The site on this Citrus NAC domain-containing protein posed a problem of mixed chemistry. Aromatic, aliphatic and proline side chains were spread over loops and helices, around a short strand whose polar backbone offered hydrogen bonds. A binder had to cover the greasy groups without leaving buried polar ones unpaired.

Target sequence: MQEHRPFLPHGFQFRPSDEELIEHYLKKKVSGIFIPLAEYFIRDCNLYQEKPSEIWDSHGGPFLNADEDLYFFTQLKKKSSKGSRIDRKVGSSCGTWQGEDAGKDIVSGQSKIKIGSKKRFRYEKQGCEDHGAWIMHEYTLHMPKNRATNYVLCRLRKNRPTGHDI

Starting minibinder, 69 residues: MKRKRERPTLVDALQSDFTLEELKEKLKDPKFVEEFERFMKELGFIISVPFSSIIAEMKEEVEELLEEE

A model of the two together, with the target as the first chain:
Amino acid sequence: MQEHRPFLPHGFQFRPSDEELIEHYLKKKVSGIFIPLAEYFIRDCNLYQEKPSEIWDSHGGPFLNADEDLYFFTQLKKKSSKGSRIDRKVGSSCGTWQGEDAGKDIVSGQSKIKIGSKKRFRYEKQGCEDHGAWIMHEYTLHMPKNRATNYVLCRLRKNRPTGHDI
Amino acid sequence: MKRKRERPTLVDALQSDFTLEELKEKLKDPKFVEEFERFMKELGFIISVPFSSIIAEMKEEVEELLEEE
Repeated sequence: MQEHRPFLPHGFQFRPSDEELIEHYLKKKVSGIFIPLAEYFIRDCNLYQEKPSEIWDSHGGPFLNADEDLYFFTQLKKKSSKGSRIDRKVGSSCGTWQGEDAGKDIVSGQSKIKIGSKKRFRYEKQGCEDHGAWIMHEYTLHMPKNRATNYVLCRLRKNRPTGHDI
Repeated sequence: MKRKRERPTLVDALQSDFTLEELKEKLKDPKFVEEFERFMKELGFIISVPFSSIIAEMKEEVEELLEEE
């Protein structure tokens, strides 16, 4: 049963920084540390099973302000058991999340140490209304060599250029 | 048990930790309110209105839920 994101009072937005997403959410999730309220605002969701418009609609996306995003924990899927490459196909015959950058390091503002990274993806499926319409940022925790994990945090938003403000 | 809401509020979410009677008293306590605001900011919330306005809305909701028992 999917739980909807809670109604927030006016003037109240969930918009964690990159550092907060890594340190306060992803790191604790991987470590099994309970985060009060987090299950309402960052939910487990397999972003690679359904197209992004369906995920958006079923998780309260239409009720968000234009500059708000949805946040999910997801587990990466390898293309094969022998390689390290990640399979980002959506469903058995749907589109794919295509990378748009080489990734960026996320550094703690206090310690100046790398704590994770993020990569930007665009959803692509030819002939589909969702093609090119969705952006996802995938956050990865910087892991000690003895703590491998496939868990990532995903930030999902519509790809709407504000340059069309007419 | 009363009817569940389709979309929970912050009051509903806090009921995992507090009863409605406890929330009624906690929301009156300036120390609790200050700590609650700090905690929400640490979780990555952006608050662009006076926090007292948010608390007033939560107080009203708590009273409504208590009347529905």

Nothing here was measured experimentally; both the structures and the binding effects were computational predictions. Each variant was made from the best design so far, called the working design, and compared with it. Mutations always refer to the binder.

## R7P/I54K

The R7P/I54K variant was predicted to bind far less tightly than the starting design. Binder loop residue R7 had rested against target H4, F7 and F63 and hydrogen-bonded to the backbone of target R5, while I54 in binder helix 4 had covered target P9 and F12. The variant could not be placed reliably on the target. Losing arginine's reach or bringing a charge to a nonpolar patch could each have been responsible, and neither mutation was kept.

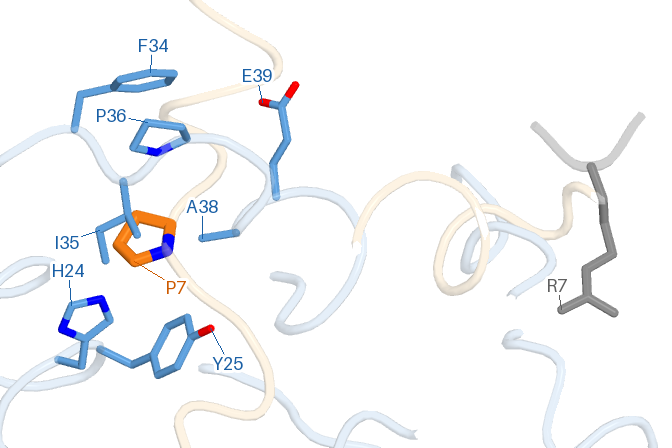
R7P laid onto the earlier design's pose, with the old side chain gray, the new one orange and target residues, including H24, Y25, F34 and P36, blue. Here and below, any dashes link polar atoms that lie close in one sampled model; the discussion ignores those that don't recur across predictions.

## D17F/L43M

Following D17F/L43M, the binder was predicted to bind more strongly. In helix 1, D17 had lacked a steady partner, whereas F17 lay against target P36 and L37. In helix 3, M43 kept leucine's packing and backbone hydrogen bond with target Y25 and also reached target H24 and I35. Binder S16 gained a hydrogen bond to target Y40. Broader nonpolar coverage probably helped, although neither mutation could be credited alone. The pair was carried into the working design.

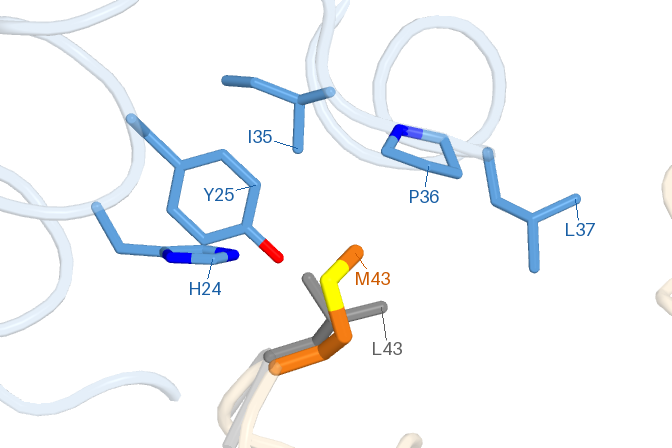
L43M beside target H24, Y25, I35, P36 and L37.

## G44P

When G44P was applied, binding was expected to weaken greatly. G44, in the loop just before the binder's strand, had made a backbone hydrogen bond with target R15, and the variant had no dependable bound arrangement. Proline lacks an amide hydrogen and cannot adopt many of glycine's backbone angles, so it plausibly disrupted this pairing. Glycine stayed.

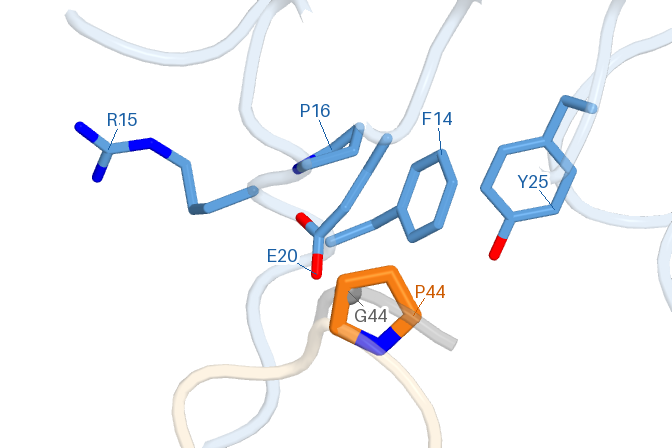
G44P with target F14, R15, P16, E20 and Y25.

## F45Y/I47M

The F45Y/I47M variant was predicted to bind much less tightly than the working design and was dropped. On the binder's strand, F45 had nestled among target L8, F12, Q13, F14 and F41. Tyrosine traded target L8 for P9, while M47 touched target F12 as isoleucine had. Elsewhere, binder R7, S16 and I54 lost their respective interactions with target F7, Y40 and P9. The pair may have shifted how the binder sat, but this variant could not divide the blame.

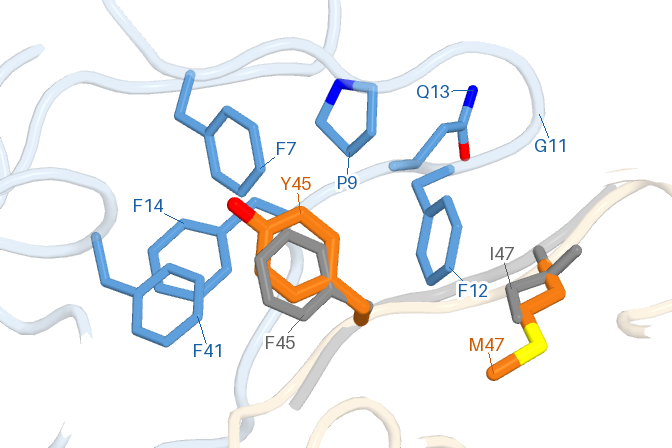
F45Y/I47M among target residues including P9, F12, F14 and F41.

## F45Y

Following F45Y alone, predicted binding was weaker, so phenylalanine was retained. Y45 still met target F12, F14 and F41 but lost L8 and Q13. A hydroxyl is costly to bury without a hydrogen-bond partner, which may explain its poor fit in this aromatic cluster. The loss was smaller than with F45Y/I47M, suggesting that I47M had added harm of its own in that pair.

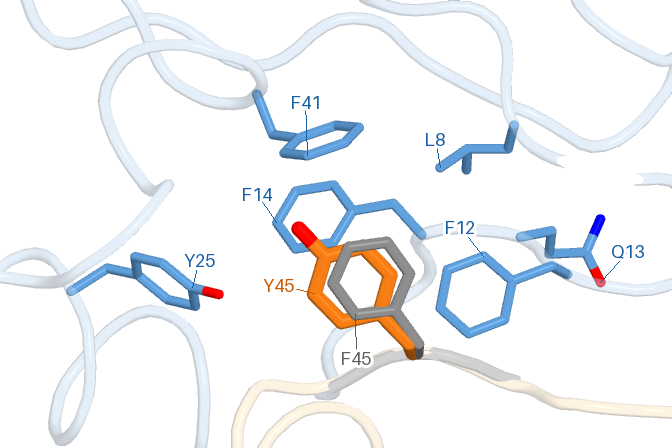
F45Y with target L8, F12, Q13, F14, Y25 and F41.

## E6H

When E6H was applied, binding was expected to remain about the same. E6, in the binder's N-terminal loop, had only grazed target Q2, and histidine found no lasting partner. The position appeared too peripheral for its charge to matter much, and the mutation was not adopted.

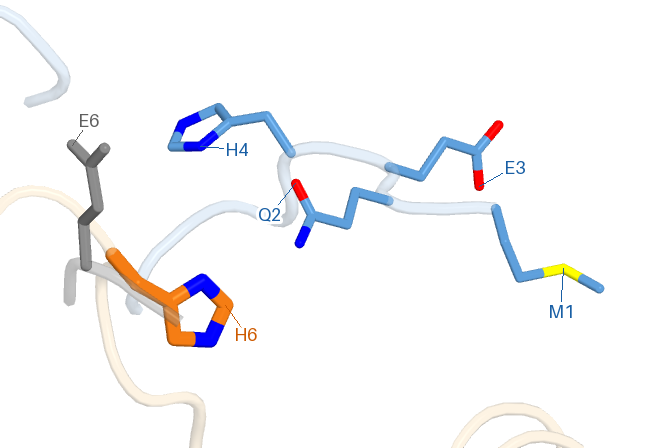
E6H near target M1, Q2, E3 and H4.

## L14I

The L14I variant was predicted to bind about as tightly as the working design. Both isomers leaned from binder helix 1 onto target L37. Moving the branch point preserved size and hydrophobicity, which seemed sufficient for this contact. Leucine remained.

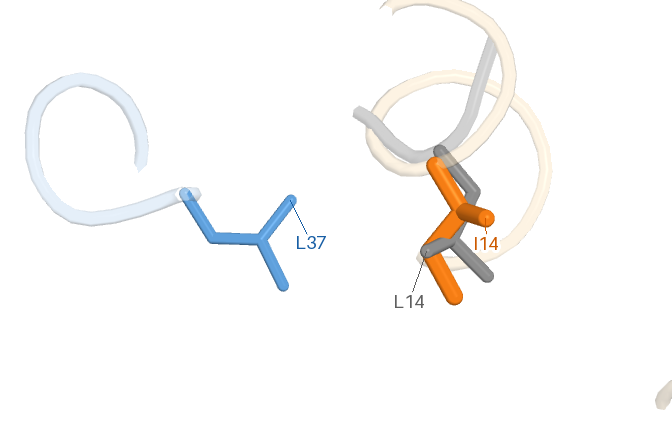
L14I next to target L37.

## S16L/I46F

Following S16L/I46F, the binder was predicted to bind more weakly. In helix 1, leucine replaced serine's hydrogen bond to target Y40 with nonpolar contact. On the strand, F46 preserved the backbone hydrogen bond with target Q13 and added packing against target R15. Extra contact was evidently not enough. The cost could have come from either site, perhaps through losing a polar interaction or the strand-favoring branching of isoleucine. Both mutations were discarded.

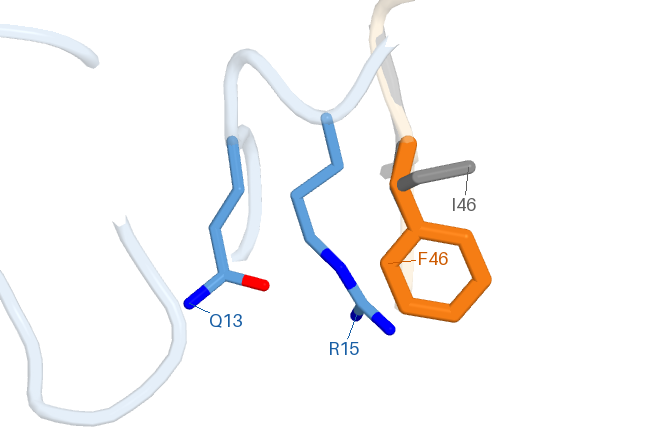
I46F beside target Q13 and R15.

## R5K/F39L

With R5K/F39L applied, binding was expected to persist essentially unchanged. Neither arginine nor lysine at binder loop position 5 engaged the target steadily. In helix 3, leucine gave up the contact that F39 had made with target P36, and binder M43 stopped packing against target Y25. Those contacts appeared dispensable in this setting, but the working design was left as it was.

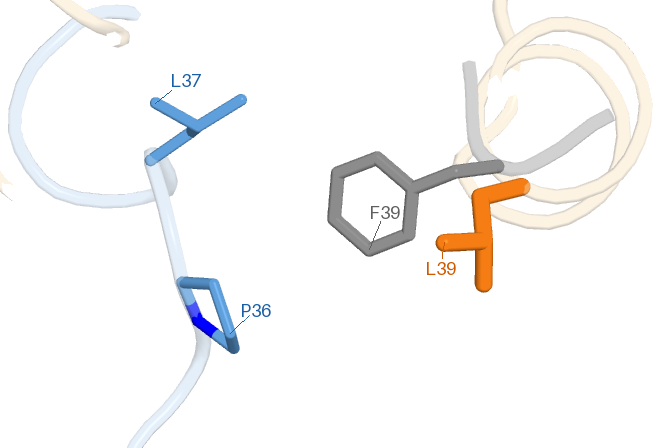
F39L near target P36 and L37.

## F17M

The F17M variant was predicted to bind about as tightly as the working design, which kept F17. Methionine covered the same target residues from helix 1, P36 and L37, suggesting that this patch accepted nonpolar bulk with or without a ring. The hydrogen bond from binder S16 to target Y40 also vanished at no evident cost, making its loss a less convincing explanation for S16L/I46F.

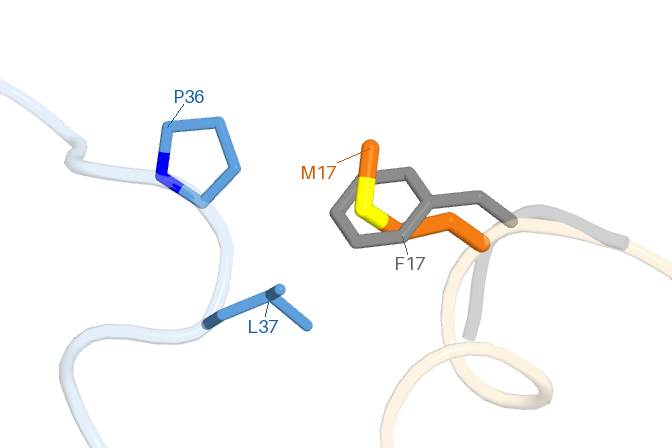
F17M beside target P36 and L37.

## I54P

Following I54P, the binder was predicted to bind more strongly. Proline in helix 4 retained isoleucine's contacts with target P9 and F12, while binder M58 gained contact with target P9 and binder I46 with target R15. Proline often disturbs helices but can be accommodated near their beginnings. Here its compact, rigid ring may have helped the helix settle against the target. P54 entered the working design.

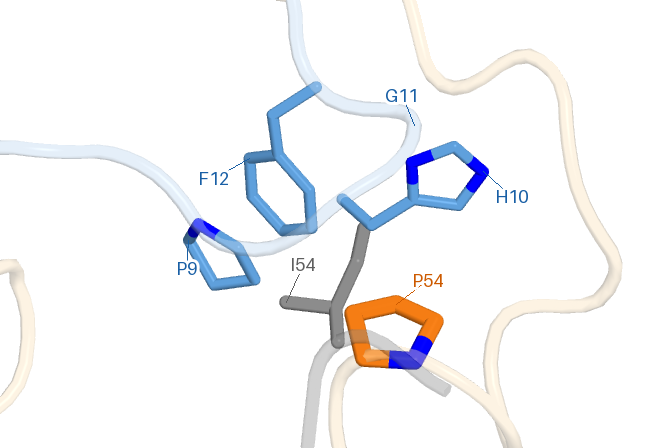
I54P with target P9, H10, G11 and F12.

## P8F

When P8F was applied, binding was expected to strengthen. In the working design, loop residue P8 had touched target M1. Phenylalanine instead reached target Q2, P6 and Y40 and kept the backbone hydrogen bond with target F7, although binder R7 lost contact with target F63. The larger ring probably helped by spanning the target's N-terminal loop and the helix bearing Y40. The mutation was carried forward.

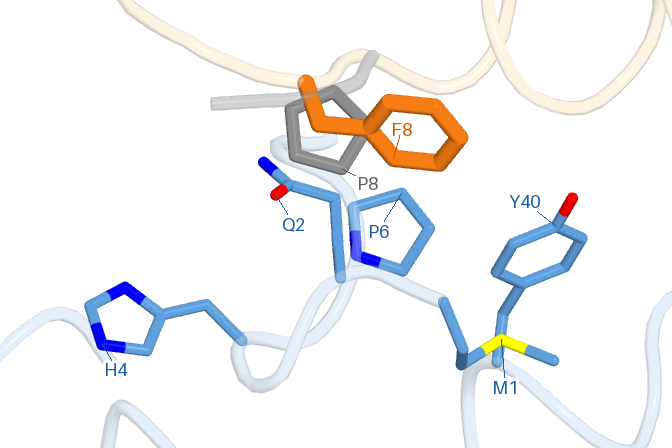
P8F among target M1, Q2, H4, P6 and Y40.

## I47P

The I47P variant was predicted to bind far less tightly than the working design. Strand residue I47 had sat against target F12, whereas proline merely brushed G11 and F12. The binder's N-terminal loop also rearranged: residues 5 to 7 found new contacts, but binder R7 left target F7, and binder F8 lost both target P6 and its backbone bond with target F7. Proline probably distorted the strand, with consequences well beyond its own position. Isoleucine stayed.

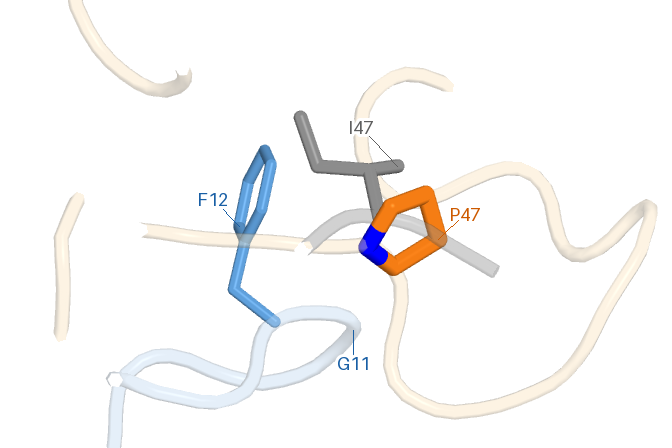
I47P near target G11 and F12.

## P54F

Following P54F, predicted binding was weaker, and proline was kept. Phenylalanine in helix 4 still met target P9 and F12, and binder V49 gained contact with F12. Binder L10, however, exchanged its backbone bond to target F7 and its packing with P9 for contact with target F41, and binder I46 lost target R15. The bulky ring may have displaced neighboring parts of the interface, consistent with the advantage of proline over isoleucine.

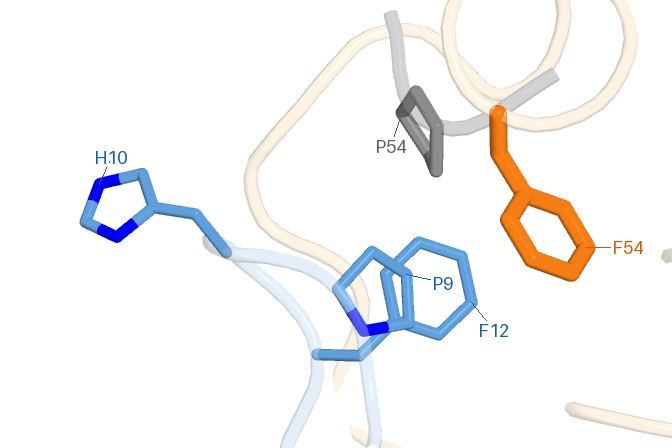
P54F beside target P9, H10 and F12.

## F45P

When F45P was applied, binding was expected to weaken sharply. F45 had joined the binder's strand to target L8, F12, F14 and F41, and with proline no trustworthy placement emerged. The mutation both removed the aromatic ring and constrained the strand's backbone, which may explain why it fared worse than tyrosine had. It was rejected.

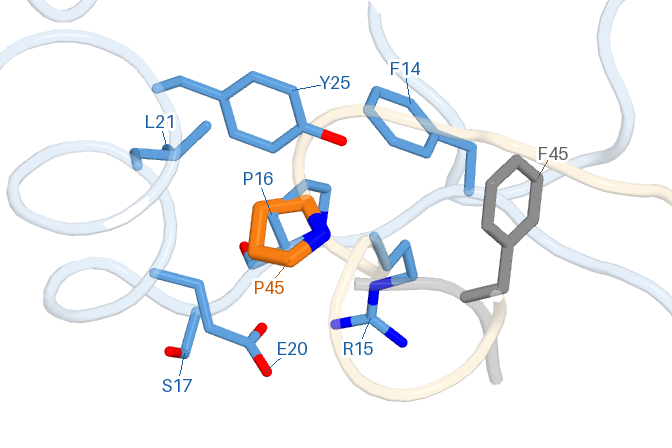
F45P laid onto the earlier design's pose, with target residues including F14, R15, P16 and Y25.

## E42D

The E42D variant was predicted to bind about as tightly as the working design. From binder helix 3, both acids made only glancing contact with target E20 and H24. Shortening a side chain at the rim while keeping its charge apparently changed little, and glutamate remained.

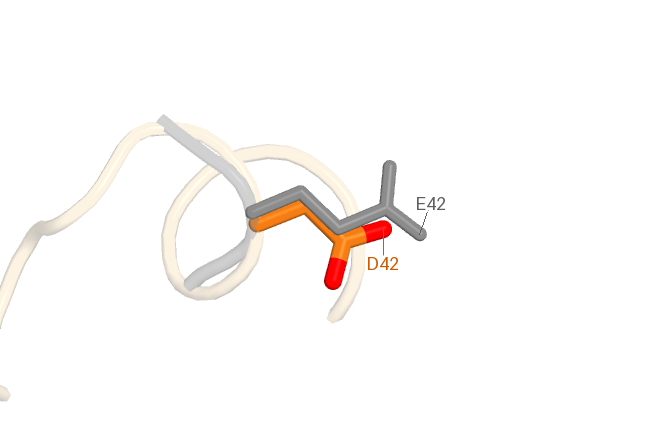
E42D, with no target residue close enough to be drawn.

## G44Q

Following G44Q, the binder was predicted to bind more weakly. Glutamine in this loop gained contact with target P16 and E20, but the backbone hydrogen bond with target R15 disappeared. Together with G44P, this suggested that glycine allowed a backbone shape worth more than added side-chain packing. G44 was retained.

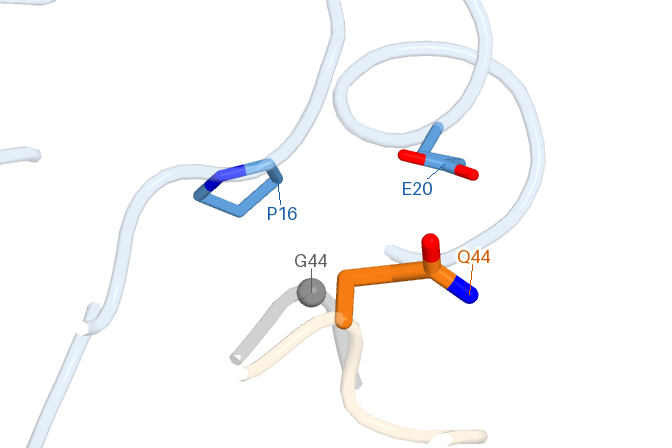
G44Q beside target P16 and E20.

## F17M/G44P

With F17M/G44P applied, binding was expected to weaken greatly. F17 in binder helix 1 had covered target F34, P36 and L37, and loop residue G44 had paired with target R15, but the variant could not be positioned with confidence. On an earlier working design, F17M alone had been neutral and G44P alone very damaging, so proline was the likely cause. Neither mutation was kept.

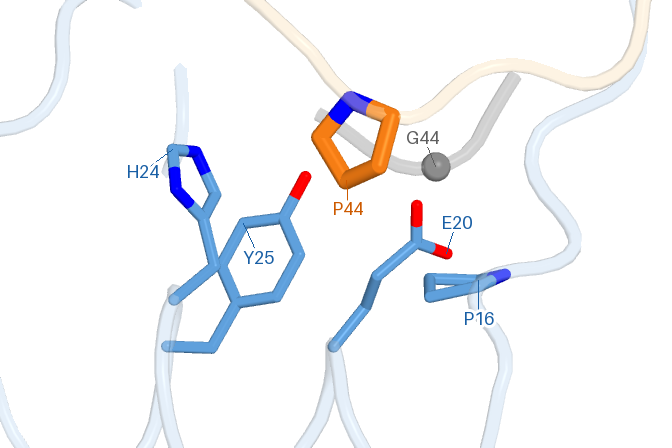
G44P with target P16, E20, H24 and Y25.

## The final design and the target's preferences

The best design overall carried P8F/D17F/L43M/I54P. It was predicted to bind far better than the starting design, and its interface was modelled with confidence.

Final sequence: MKRKRERFTLVDALQSFFTLEELKEKLKDPKFVEEFERFMKEMGFIISVPFSSPIAEMKEEVEELLEEE

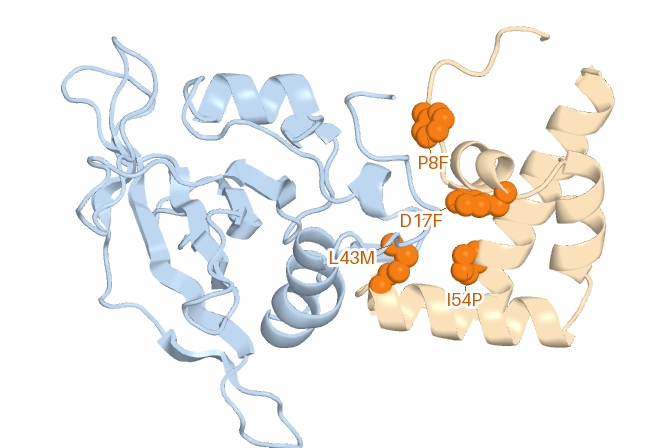
The whole final complex, with the target pale blue, the binder pale orange and side chains that differ from the start as orange spheres.

The predictions favored a binder that paired its backbone with the target's strand and flanking residues, through binder G44, I46 and S48 against target R15, Q13 and G11. Along that stretch they preferred glycine at 44, phenylalanine at 45 among target L8, F12, F14 and F41, and isoleucine at 47 against target F12. Binder residues 8 and 10 added backbone bonds to target F7.

Around this core, the predictions favored nonpolar side chains sized to their patches: an aromatic ring at binder 8 toward target P6 and Y40, and compact proline at 54 against target P9 and F12. Phenylalanine or methionine at binder 17 suited target P36 and L37, alongside methionine at 43, although the gains at 17 and 43 were never separated. Binder positions 5, 6, 14, 39 and 42 tolerated the changes tried. The predictions argued against proline at 44, 45 or 47, glutamine at 44, a hydroxyl on the ring at 45 and a bulky ring at 54, as well as the pairs R7P/I54K and S16L/I46F.